A tryptophan sits in a loop of the target, D-glycero-beta-D-manno-heptose-1,7-bisphosphate 7-phosphatase from Helicobacter pylori, at a site that mixes nonpolar and charged side chains. The binder is a helical miniprotein of 63 residues. Every structure here, like every gain, loss or tie, is computed rather than measured.

Target sequence: MITTNKALFLDRDGIINIDRGYVSQKEDFEFQKGIFELLKHTKTLGYKLLLITNQSGINRGYYTLKDFEQLTEYLQESLLKELGFNLDGIYFCRHAPEENCACRKPKPSLILQAAKEHQICLERSFMIGDKESDMLAGLNAKVKNNLLLTQNPLKTPHSWIQCKNLKEMIDWIK

Starting binder: MKKFTKEEYREIMLENGDQYLVEYYKKEGFTDEEIAERVDYFVENESLEDLDDVEDYRRKKEQ

Computed backbone of the complex, before any changes:
């Protein structure tokens, strides 16, 4: 298999939108400050934009698969309107942790699936997230560059880059 | 609405350290105090969804 593409793998809640817990309706969906600039920068450099999201609210019964699909459609329509493009792929896990599934982050399987389907070279790719489980998913998948959005940066050594806002992440993505 | 004390959340997270990066932080050389501060930050700043995930590990263990 030829892996000629590079990707930005990204989380939804806390990266694309404000994380309010179990965000399932467009009325609760608020875009994160700086996300449009980050996506435009990244797309201009030729990256595929691939969403990797944990959505345990589906199997917990707090919202339905259809709710998730409708919110995703709203997200994609909003990006297309704002930027002239949208995300190239949507990958999600619907399981709660006690189900011991194969797909929930920090497991790498959704990233690996997306990379296979989009012919991604992981060594030329980025993972961004706001949780340590996002960083471990990226590391487990062998994504080269892992960026954590955090207001509480760790001082000791770690295998990812810590950014306090999305503007700093733009500076890393080349 | 499921509610555990902060101490209970901490205990569950330490017991399931591979799911909450506790084991990763140990390998990176973090002290027990630094790991505890990181766990406390999670408990105080995470969404209801993230806290529900911690509670589910406790429920699984009790089965």
């Amino acid at each position: 298999m030829i892996t000629t593409n590079k990707a930005l793998f990204l989380d939804r809640d806390g990266i694309i939108n404000i994380d309010r817990g179990y965000v399932s309706q467009k009325e609760d969906f608020e875009f994160q400050k700086g996300i449009f600039e980050l996506l435009k920068h990244t797309k201009t450099l030729g990256y595929k934009l691939l969403l990797i999201t944990n959505q345990s609210g589906i199997n917990r019964g707090y919202y339905t698969l259809k709710d998730f699909e409708q919110l995703t459609e709203y997200l994609q329509e909003s990006l297309l309107k704002e930027l002239g493009f949208n995300l190239d792929g949507i990958y999600f896990c619907r399981h709660a942790p006690e189900e011991n599934c194969a797909c929930r982050k920090p497991k790498p399987s959704l990233i690996l699936q997306a990379a296979k389907e989009h012919q991604i070279c992981l060594e030329r790719s980025f993972m961004i997230g706001d949780k340590e489980s996002d960083m471990l998913a990226g590391l487990n998948a062998k994504v080269k560059n892992n960026l954590l959005l955090t207001q509480n940066p760790l001082k000791t050594p770690h295998s990812w880059i810590q950014c306090k806002n999305l503007k700093e992440m733009i500076d890393w993505i080349k | 609405m499921k509610k555990f004390t902060k101490e209970e959340y901490r205990e569950i997270m330490l017991e399931n350290g591979d799911q909450y990066l506790v084991e990763y932080y140990k390998k990176e050389g973090f002290t027990d105090e630094e790991i505890a501060e990181r766990v406390d930050y999670f408990v105080e700043n995470e969404s209801l969804e993230d806290l529900d995930d911690v509670e589910d590990y406790r429920r699984k263990k009790e089965q």

Problem: Suppose the binder takes Y to M at position 57. Is that an upgrade for predicted binding?

Solution: Yes, an upgrade, and this variant becomes the incumbent, the best design so far and the basis for further edits. In helix 4, methionine rests against target P97 just as tyrosine does, so the aromatic ring seems dispensable. Contacts also change around the target's P157, but none clearly explains the gain.

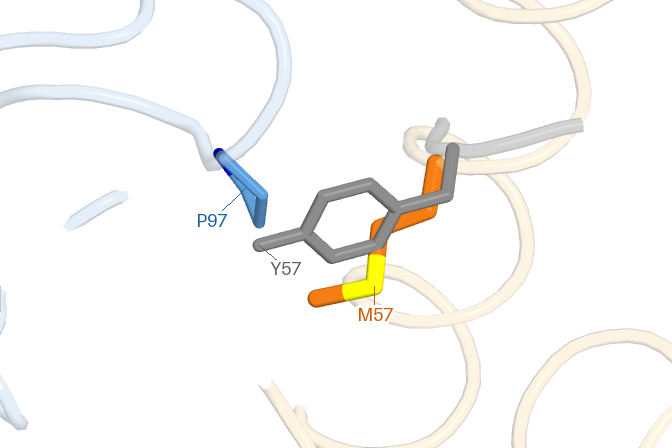
Y to M at position 57, with the old side chain in gray, the new one in orange and target P97 in blue. These views use one predicted model apiece and draw its polar contacts as dashes; some don't hold up in repeat predictions, and the text doesn't count them.

Problem: Is the variant with Q to E at position 19, Y to E at position 24 and E to N at position 28 predicted to bind worse than the incumbent?

Solution: No, it is slightly better, and all three edits are kept. Loop position 19 makes no lasting contact either way. In helix 2, position 24 leaves target L136, L139, P157, S159 and W160 to lie against P106 and hydrogen-bond to N140. Position 28 trades a hydrogen bond with target H158 for one with N140, and touches L136. The target's asparagine amide suits such polar partners, but the binder also shifts, and no single edit can take the credit.

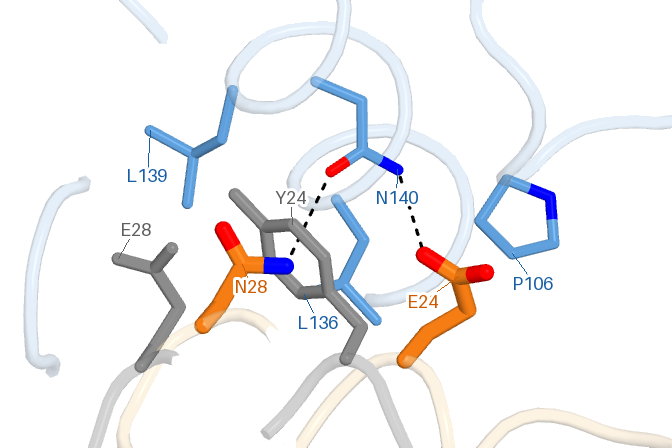
Y to E at position 24 and E to N at position 28 near target P106, L136, L139 and N140, with the old binder overlaid on the new pose.

Problem: With E to F at position 24, L to P at position 48 and M to Y at position 57, does predicted binding stay the same?

Solution: No, it decreases, and the incumbent stays. The variant cannot be placed reliably, so its contacts are unknown. The edits remove the glutamate that bonds to target N140 and the leucine that meets target Y22. Proline may also disturb helix 4.

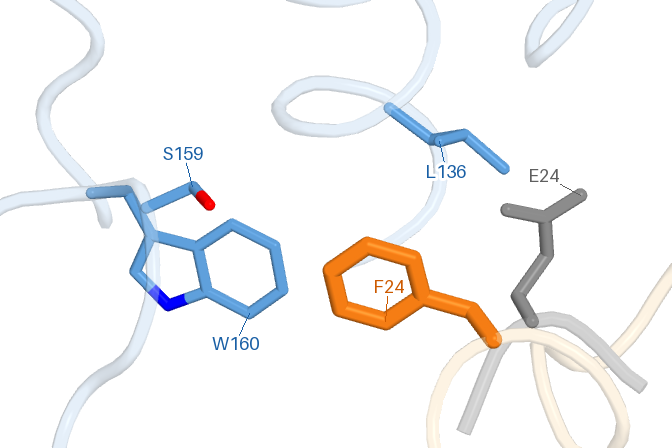
E to F at position 24 near target L136, S159 and W160, with the old binder overlaid on the new pose.

Problem: Do Y to T at position 41, D to Y at position 53 and D to E at position 56 mature the modelled affinity?

Solution: No, they erode it and are dropped. In helix 3, threonine keeps target L154 but loses N152 and the hydrogen bond to T150. In helix 4, tyrosine merely leans on target R60, where aspartate forms salt bridges with R60 and R104. Glutamate at 56 also loses its predecessor's bridge to target R60. Lost charge pairing is a plausible cause, though the edits come together and the binder moves.

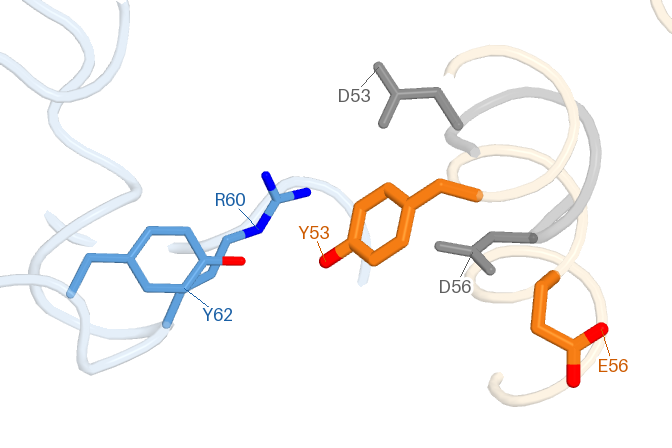
D to Y at position 53 and D to E at position 56 near target R60 and Y62, with the old binder overlaid on the new pose.

Problem: With F to H at position 30, is the binder expected to hold the target less or more avidly?

Solution: Less avidly, so phenylalanine stays. From its loop it nestles against target H158 and W160. Histidine keeps H158 and bonds to the P157 backbone but leaves W160, and in the shifted pose binder E24 loses target N140. A nonpolar ring seems the better match for the tryptophan.

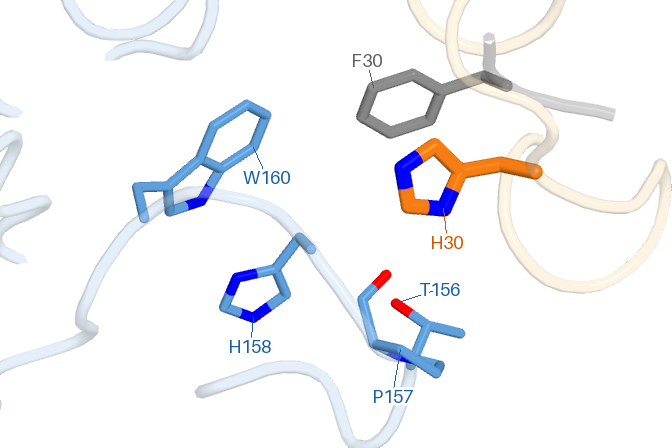
F to H at position 30 beside target T156, P157, H158 and W160.

Problem: Does M to I at position 57 improve predicted recognition of the target?

Solution: No, recognition is about the same, and methionine remains. Neither side chain holds a steady contact with the target in this comparison, which may be why exchanging one aliphatic residue for another matters little.

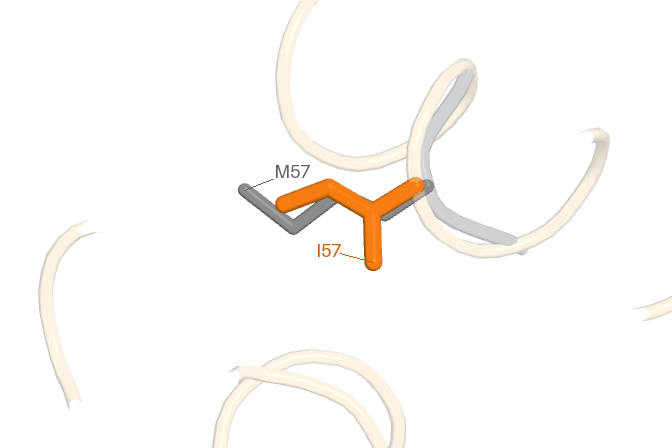
M to I at position 57, with no target residue close enough to draw.

Problem: Suppose the binder takes Y to L at position 9, R to H at position 38 and E to G at position 46. Is that an upgrade for computed binding?

Solution: Yes, an upgrade, and this is the new incumbent. Positions 9, in helix 1, and 46, in a loop, have no lasting target partner. In helix 3, histidine replaces arginine's salt bridge to target E132 with a hydrogen bond and close packing. It keeps target L154 and the bond to the T156 backbone, and adds W160. Binder E37 also gains a hold on target K155. A compact polar ring plausibly suits this mixed patch, though its contribution is not isolated.

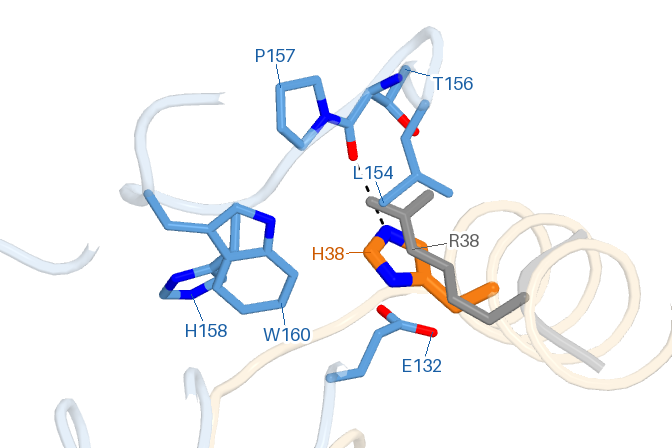
R to H at position 38 among target E132, L154, T156 and W160.

Problem: Is the variant with E to A at position 24 predicted to bind worse than the incumbent?

Solution: No, they are comparable, and glutamate is retained. Alanine still touches target P106 and L136 but cannot hydrogen-bond to N140. That bond may be dispensable, or new contacts, such as binder Y20 with target K107, may compensate.

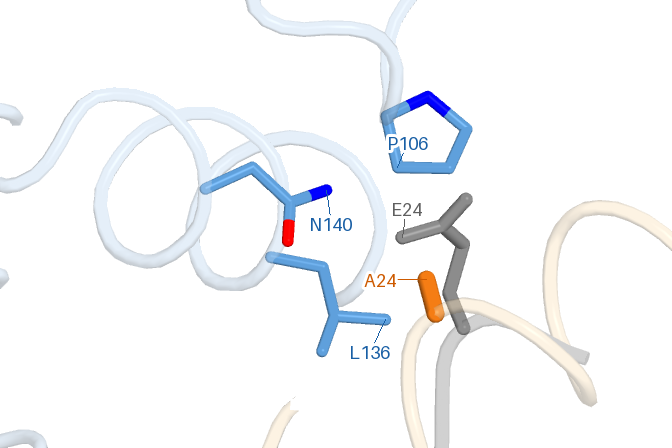
E to A at position 24 beside target P106, L136 and N140.

Problem: If N to Q at position 28 is the only difference, does modelled binding remain the same?

Solution: No, it probably decreases, so asparagine stays. Asparagine touches target L139 and hydrogen-bonds to N140 and, through its backbone, to H158. Glutamine only rests on target L136. Its extra methylene may carry the amide out of bonding position.

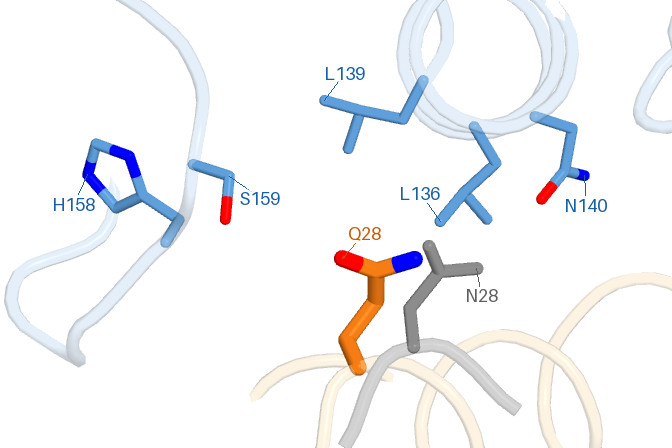
N to Q at position 28 near target L136, L139, N140 and H158.

Problem: Does K to R at position 60 count as an affinity-maturing edit in the predictions?

Solution: No, predicted affinity stays flat, and lysine is kept. Both side chains reach from helix 4 to target E98, and both are long and positive, so they seem interchangeable beside this acid.

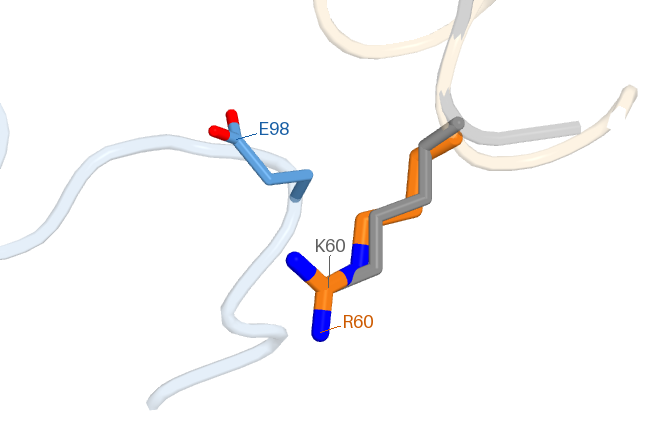
K to R at position 60 beside target E98.

Problem: With A to E at position 36, is the variant expected to bind less or more avidly?

Solution: More avidly, and it becomes the incumbent. This helix 3 position has no steady target contact before or after, so the contacts do not explain the gain.

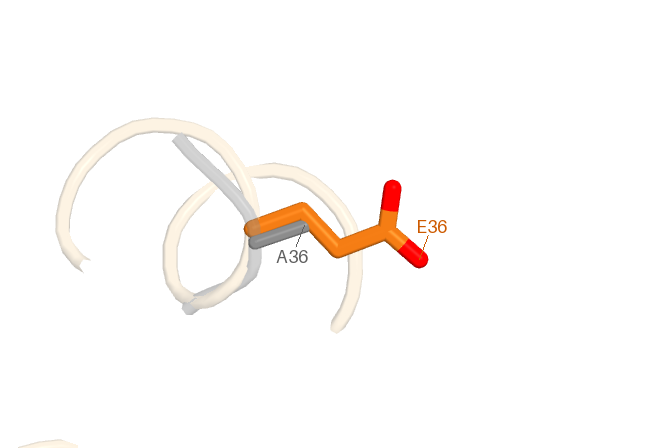
A to E at position 36, with no target residue near enough to show.

Problem: Does K to V at position 61 confer better predicted recognition?

Solution: No, recognition worsens, and lysine stays. Neither residue engages the target, and the contacts gained elsewhere do not account for a loss. Valine's branched side chain is a poor helix former and might unsettle the end of helix 4.

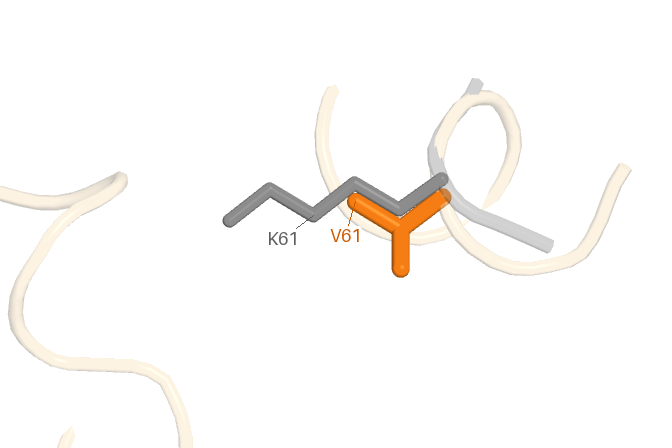
K to V at position 61, with no target residue within drawing range.

Problem: Suppose the edit is H to Y at position 38. Is that an upgrade for predicted binding?

Solution: No, a large downgrade, and histidine remains. Tyrosine keeps the packing against target E132, L154 and W160 and engages T156 further, but loses the hydrogen bond to E132. Binder Y25 also loses its bond to target E132, and binder N28 its bond to target N140. The larger ring apparently disrupts a polar network that extra contact cannot replace.

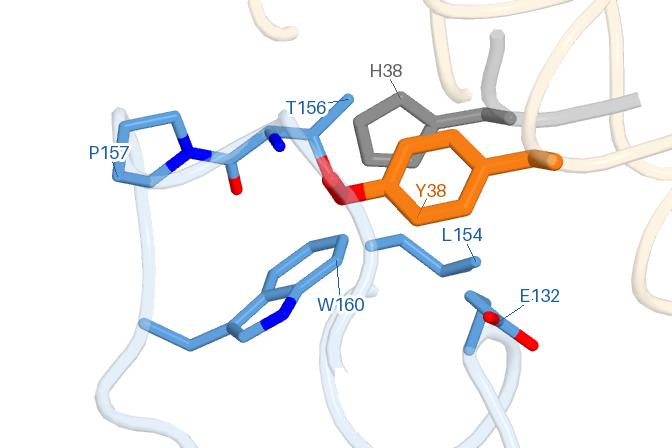
H to Y at position 38 among target E132, L154, T156 and W160.

Problem: Is the variant with L to P at position 48, L to A at position 51 and R to K at position 58 computed to bind worse?

Solution: Yes, far worse, and it is discarded. No trustworthy bound arrangement emerges. Of these helix 4 residues, only L48 touches the target in the incumbent, at Y22. Both variants with proline here lose, which casts suspicion on it, though neither tests it alone.

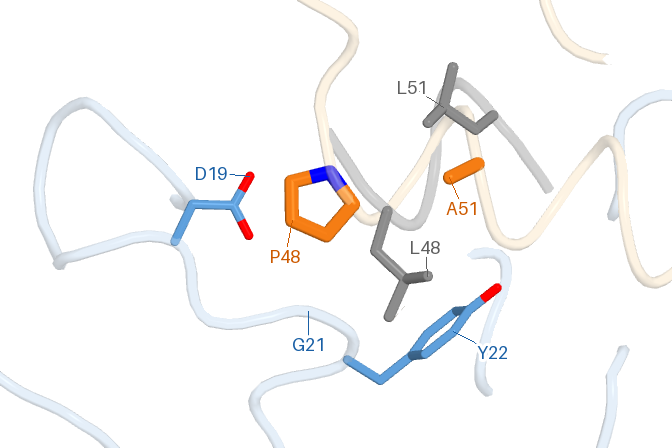
L to P at position 48 and L to A at position 51 near target D19, G21 and Y22.

Problem: With E to Y at position 24, H to R at position 38 and M to Y at position 57, is predicted binding unchanged?

Solution: No, it falls sharply, and the incumbent stands. These edits restore starting residues where the incumbent meets target N140, the E132 and W160 patch, and P97 and E98. The variant's placement is too uncertain to show new contacts, and the blame cannot be divided among the edits.

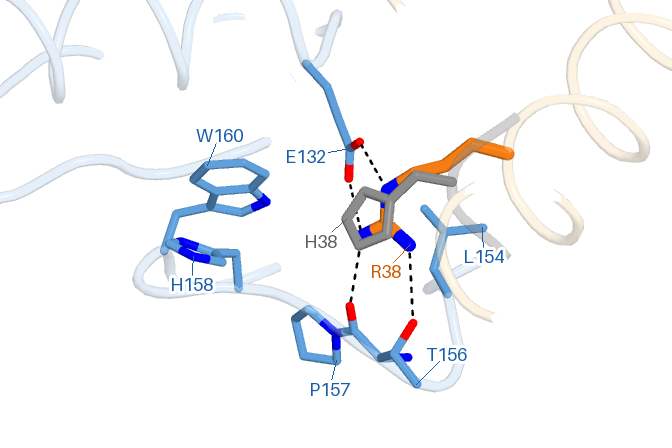
H to R at position 38 among target E132, L154, T156 and W160.

The best design overall is the variant that adds A to E at position 36 to the earlier accepted edits. It is predicted to bind far better than the start, with moderate confidence in its interface.

Final binder: MKKFTKEELREIMLENGDEYLVEEYKKNGFTDEEIEEHVDYFVENGSLEDLDDVEDMRRKKEQ

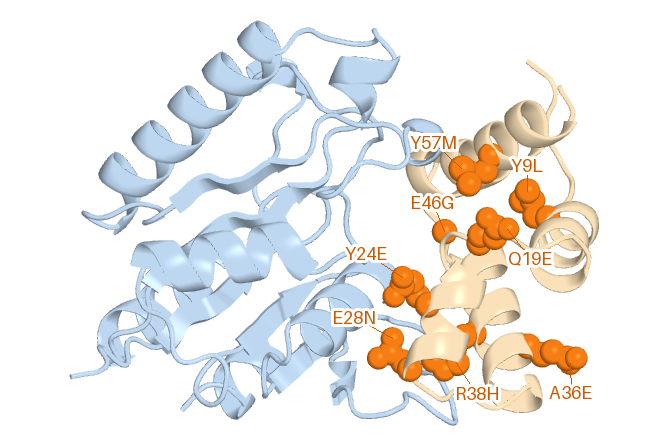
The final complex, with the target in pale blue, the binder in pale orange and side chains that differ from the start as orange spheres.

The predictions favor a binder that meets target E132, L154 and W160 with both packing and hydrogen bonds. That means histidine at position 38, with binder Y25 also bonding to target E132 and binder E37 and Y41 lining the neighboring loop. They prefer a nonpolar ring at 30 against target W160, and probably a short amide at 28 for target N140. Position 24 accepts glutamate or alanine, and glutamate at 36 helps without any steady target contact.

Along helix 4, the favored design has leucine at 48 against target Y22, aspartates at 53 and 56 facing the target's arginines, an aliphatic residue at 57 and a long positive side chain at 60 beside target E98. The predictions argue against tyrosine at 38, histidine at 30 and valine at 61. On the weaker evidence of combined edits, they also discourage proline at 48, aromatic residues at 24 and replacing the aspartates at 53 and 56.